# Substitutions in a minibinder against TATA-box-binding protein

Target, TATA-box-binding protein: MGKMSLKVENVVASIDLHGEIDVEKVASKLDSVQYNPSVFPGAVYKMESFGVTFLIFYSGKLVCTGAKSVETIRKATEKLKRTLESMGMKFKGEPEIQVQNIVAAGDLGFGTLDLDIVALTLPNVEYEPEIFPGVVYRVRNSRMTILIFNSGKVVVSGARTEEDIRRAVEELTRDFEKYGLI

Starting binder: MSDRELVERLAKVLKKVLKKEGFEVKPNVVLTNPGEFLIVFFSKKTGEIVQLIYVNVKTVREAIQ

All structures and binding outcomes described here are computed predictions rather than measurements.

## P34D/V60L/A63G

P34D/V60L/A63G ranks about level with the starting design, which is kept. In the binder's second helix, leucine at 60 meets the same target rings as valine, F132 and F149. G63 retains a backbone hydrogen bond to target S151 but gives up alanine's contacts with F149 and K153. Loop position 34 hardly engages the target as either proline or aspartate.

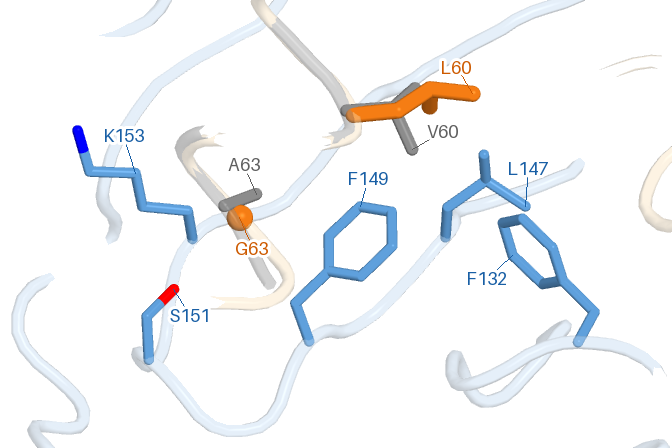
A63G and V60L beside target F132, F149, S151 and K153, with old side chains gray, new ones orange and target residues blue. In every panel, a dashed line is a polar contact in that particular model; some don't hold up in repeat predictions, and the text doesn't count them.

## A63R/I64H

The A63R/I64H variant ranks far worse than the start. R63 preserves alanine's contacts, but in the following loop H64 touches only target P133, whereas isoleucine also reaches F149. A polar ring may suit this nonpolar patch poorly. Contacts between the binder's first helix and target I131 also thin out.

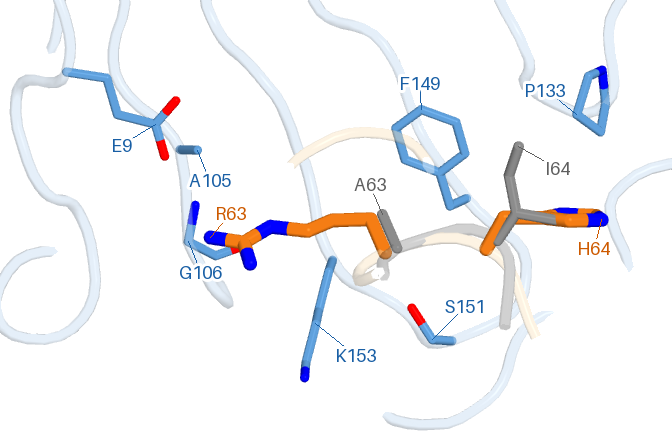
A63R and I64H with target P133, F149, S151 and K153.

## L10A

On its own, L10A is predicted to impair binding severely. Binder L10, in the first helix, rests against target F132 and L147, and with alanine there the complex cannot be modelled reliably. A methyl group is probably too small to fill this hydrophobic site.

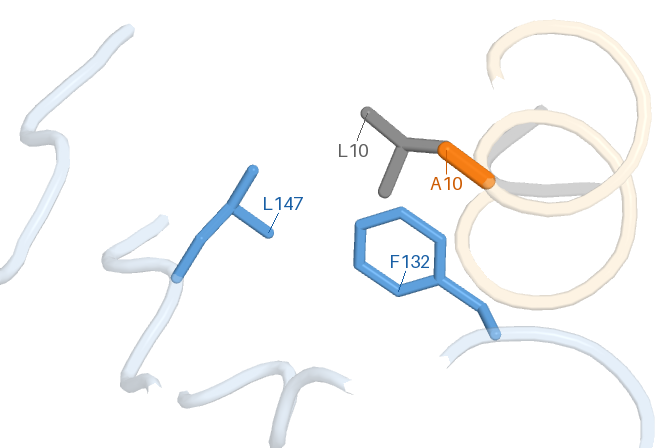
L10A with target F132 and L147.

## L6F/K12Y/N56R

L6F/K12Y/N56R ranks far below the start. Originally, the binder's helical L6 and K12 lean against target F132 and I131, respectively, while N56 in the third strand only grazes target E9. All three replacements are bulkier and might crowd the interface, but no dependable bound structure emerges to show which matters.

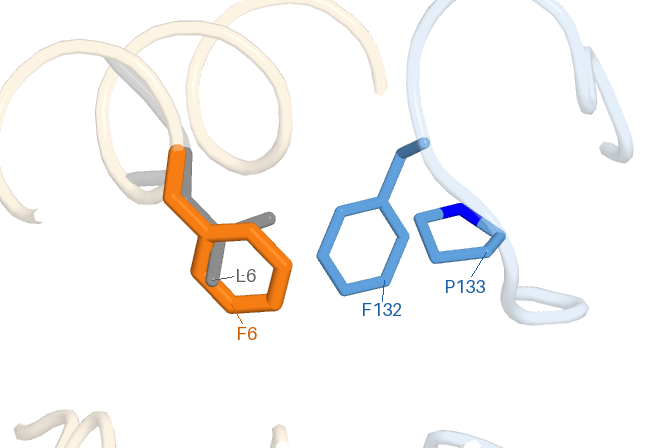
L6F with target F132 and P133.

## A63R

A63R alone is computed to be unfavorable. Arginine keeps the contacts with target F149, S151 and K153, reaches A105 and adds a hydrogen bond to the V154 backbone, so lost contacts do not explain the result. Placing a positive charge beside target K153 may be costly. The drop is smaller than for A63R/I64H, suggesting that I64H adds a penalty of its own.

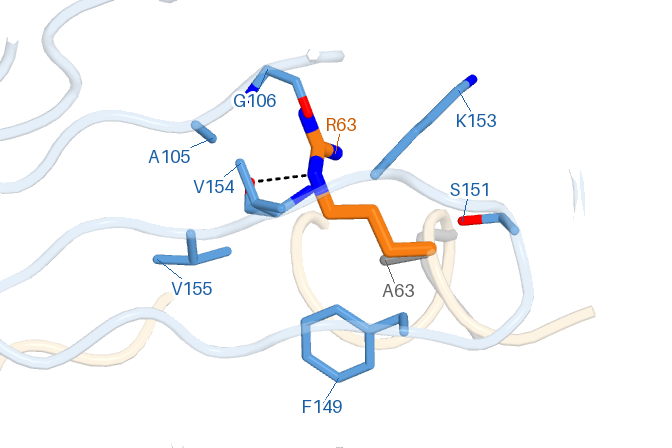
A63R with target A105, F149, S151, K153 and V154.

## K16R/N33S

With K16R/N33S, the binder is predicted to bind more tightly, and this becomes the best design so far. In the first helix, R16 maintains lysine's salt bridge with target E128. In the first strand, S33 hydrogen-bonds to target K46, as asparagine does. Arginine's flat guanidinium group pairs well with a carboxylate, but the unchanged partners neither explain the gain nor show which substitution supplies it.

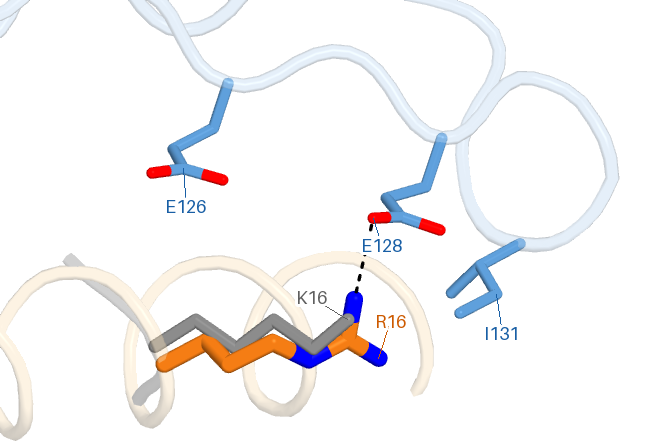
K16R with target E126, E128 and I131.

## I53Y

I53Y ranks better still and is carried forward. Isoleucine at this position in the binder's third strand only brushes target N101 and S157, whereas tyrosine settles against S157. The longer side chain plausibly spans a gap that isoleucine leaves open.

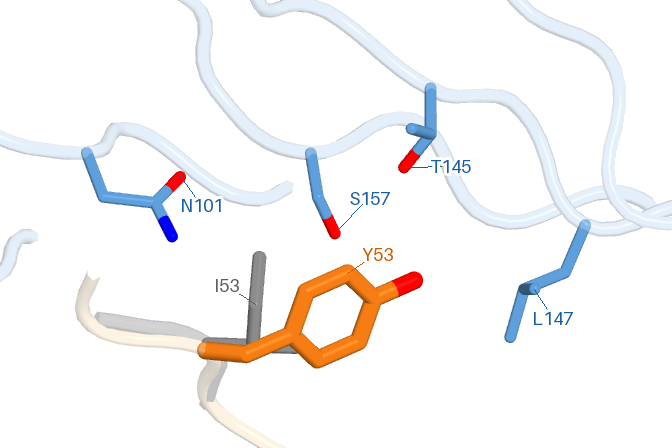
I53Y with target N101, T145, L147 and S157.

## Y53H/Y54W

Y53H/Y54W is predicted to bind more weakly than the best design so far. The smaller H53 makes only glancing contact with target S157 and its neighbors. W54 keeps tyrosine's contacts with target N10 and V103 and extends to E9. The loosened fit at 53 is a possible cause, although the bulk of tryptophan could also contribute.

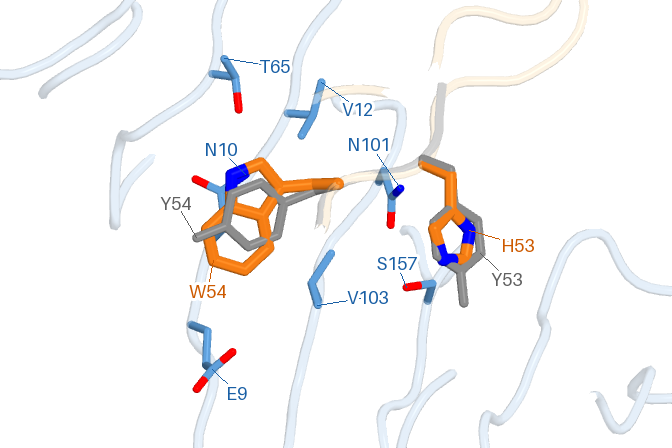
Y53H and Y54W with target E9, N10, V103 and S157.

## Y53F

Y53F leaves the ranking essentially unchanged, so tyrosine stays. Phenylalanine still lies against target S157 and also meets T145 and L147, while a few contacts shift elsewhere. The hydroxyl group of binder Y53 therefore appears dispensable.

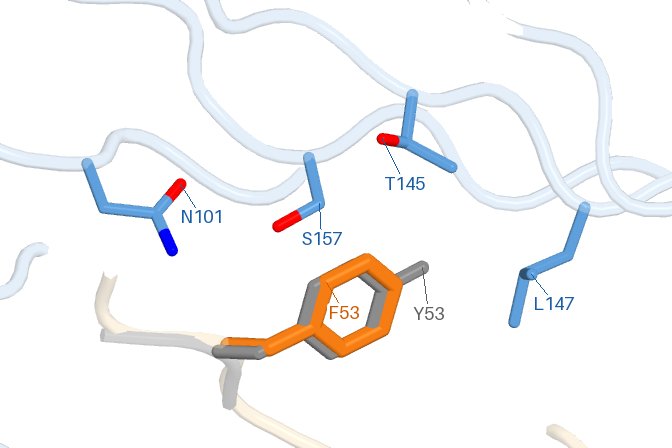
Y53F with target T145, L147 and S157.

## Q65S

Q65S is computed to be neutral and is not adopted. The binder's terminal residue keeps its backbone hydrogen bond to target N150. Serine trades glutamine's packing against N150 and S151 for a further hydrogen bond to N150, apparently an even exchange.

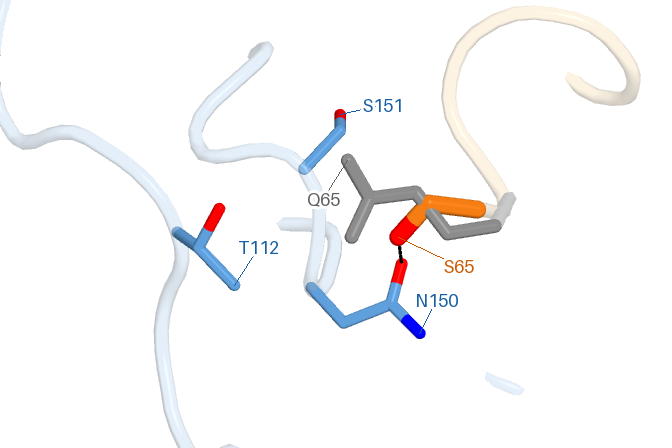
Q65S with target T112, N150 and S151.

## V13L

V13L ranks alongside the best design so far, which retains valine. Binder V13, in the first helix, touches target I131, and leucine spreads to F132 and V136 as well. This nonpolar surface seems to accept either size without rewarding the extra contact.

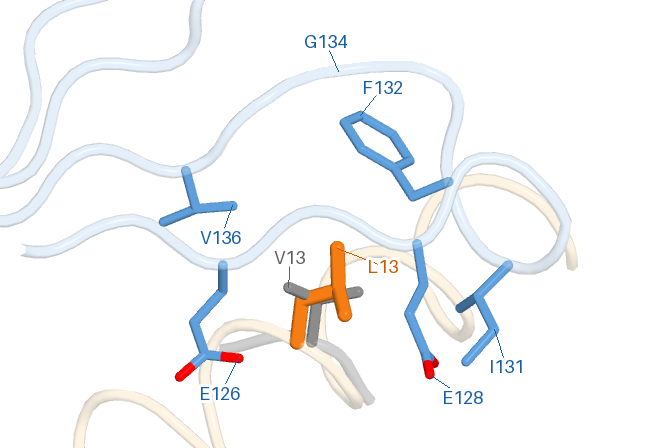
V13L with target I131, F132 and V136.

## V17I/Q51E/Y53E

Together, V17I/Q51E/Y53E are predicted to improve binding, and all three are carried forward. Helical I17 meets the same target residues as valine: E126, V136 and R138. In the third strand, E51 lies along target R143 and forms a salt bridge, where glutamine made only slight contact. E53 replaces ring packing with a hydrogen bond to target S157. Charge pairing with R143 is an attractive explanation, but no substitution is isolated here.

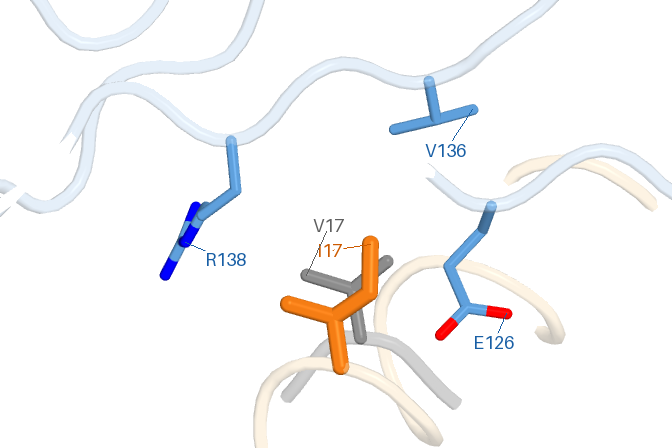
V17I with target E126, V136 and R138.

## L10A/I49M

L10A/I49M ranks far worse than the new best design. Binder A10 still touches target F132 but falls short of L147. In a loop, M49 retains isoleucine's contact with target F57 and adds V63. Since L10A was strongly unfavorable by itself in the starting design, it is the likelier cause, and methionine's added reach does not compensate.

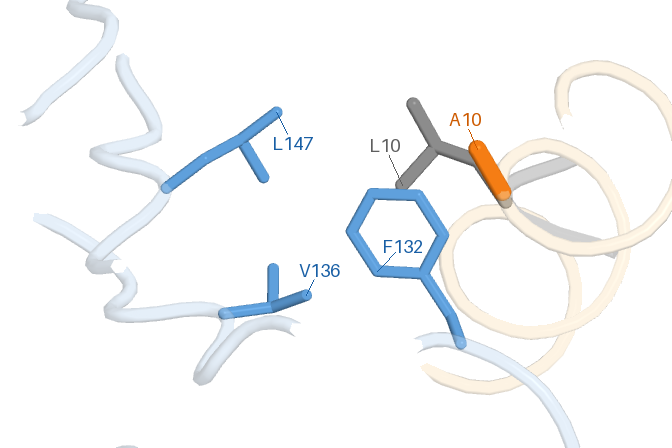
L10A with target F132, V136 and L147.

## L14A/R16K/E48L

Predicted binding falls sharply with L14A/R16K/E48L. K16 preserves the salt bridge to target E128. Binder L14, in the first helix, is only marginally in touch with target V136 and T145, as loop residue E48 is with K61, and neither replacement holds a steady contact. Binder F23 and E51 also lose their packing against target R143. L14 might support the binder's own core, but the direct contacts account poorly for so large a loss.

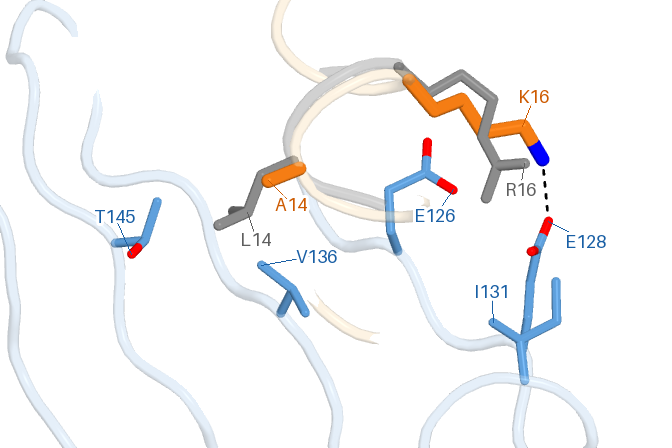
L14A and R16K with target E128, V136 and T145.

## T32N/L52F/A63N

T32N/L52F/A63N is computed to be strongly unfavorable. In the binder's first strand, asparagine at 32 gives up threonine's packing against target T53 and T65 and instead hydrogen-bonds to T53 and K46. F52, in the third strand, keeps leucine's contacts with target V12, V63, Q100 and N101, and N63 keeps alanine's. Meanwhile, binder S33, V40 and I49 lose their holds on target K46, F40 and F57. The substitutions may collectively unseat the binder's sheet.

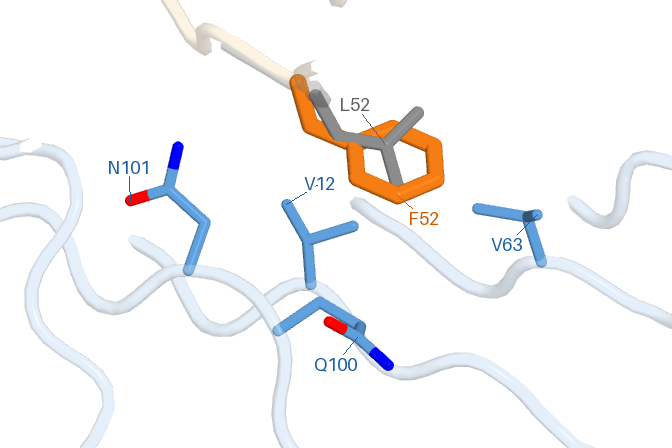
L52F with target V12, V63, Q100 and N101.

## V30L/Y54D

V30L/Y54D ranks much worse and yields no trustworthy bound arrangement. Before substitution, V30 in the binder's first strand nestles against target F40 and V44, and Y54 covers target N10 and V103. Aspartate removes that ring and brings a negative charge near target E9, while leucine may crowd the F40 site. Either could be responsible.

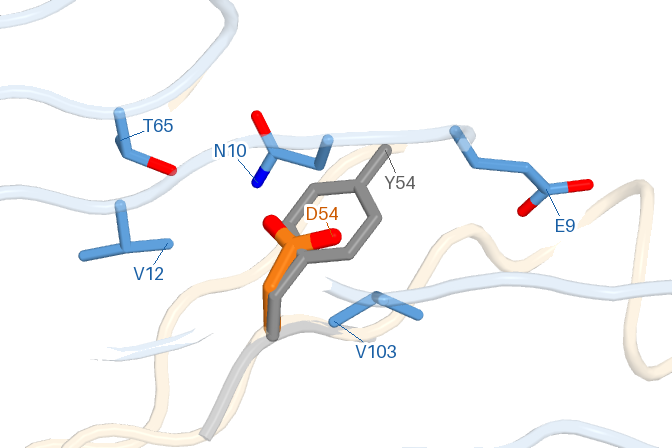
Y54D with target E9, N10 and V103.

## E21P/E53Q

E21P/E53Q is predicted to bind far more weakly. Q53 keeps the hydrogen bond to target S157, but P21 abolishes a salt bridge to target R138. Nearby, binder K20 loses its salt bridge to target E126, and F23 slips away from R143. Proline lacks a backbone NH and may distort the end of the first helix, though the lost charge at 53 could also matter.

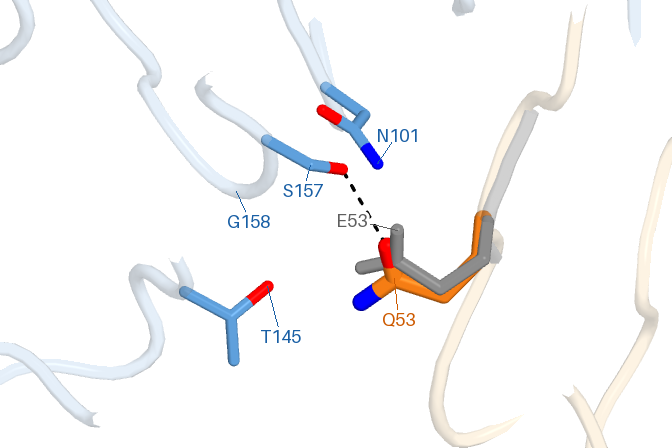
E53Q with target N101, T145 and S157.

## The resulting design

The best design overall comes from the V17I/Q51E/Y53E variant. It differs from the start by K16R/V17I/N33S/Q51E/I53E and ranks far better, with a confidently predicted interface.

Final binder: MSDRELVERLAKVLKRILKKEGFEVKPNVVLTSPGEFLIVFFSKKTGEIVELEYVNVKTVREAIQ

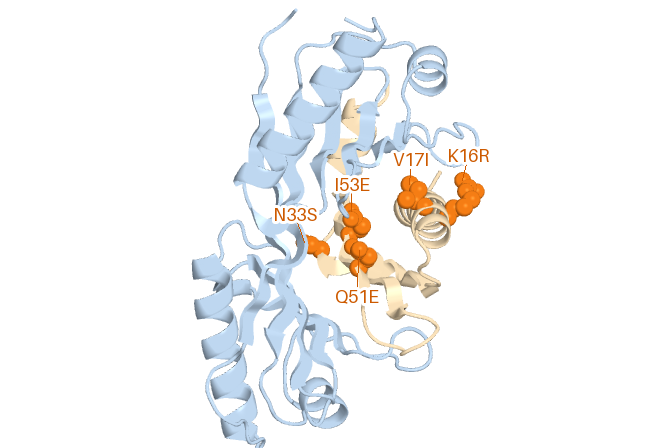
The final complex, with the target pale blue, the binder pale orange and side chains that differ from the start as orange spheres.

## What the predictions favor

The predictions favor nonpolar side chains over the target's F132, P133, L147 and F149. Binder L10 has the clearest support, with L6, V60 and I64 lining the same patch. Alanine is preferred to arginine at 63, while 13 accepts valine or leucine and 65 accepts glutamine or serine.

Around this patch, the best design matches the target's charges: binder R16 and K20 face target E128 and E126, while binder E21 and E51 face target R138 and R143. Binder position 53 does well with a side chain that reaches target S157, either an aromatic ring such as tyrosine or phenylalanine or, alongside I17 and E51, a hydrogen-bonding glutamate. The binder's V30, T32, L52 and Y54 supply close packing against the target's sheet and its F40 loop, although none was changed in isolation.

The clearest things to avoid are alanine at 10 and arginine at 63, followed by histidine at 64. Proline at 21, aspartate at 54, alanine at 14 and added bulk at 6, 12, 30 or 52 deserve caution, but were disfavored only in combinations. Extra contacts alone do not ensure tighter predicted binding to this target.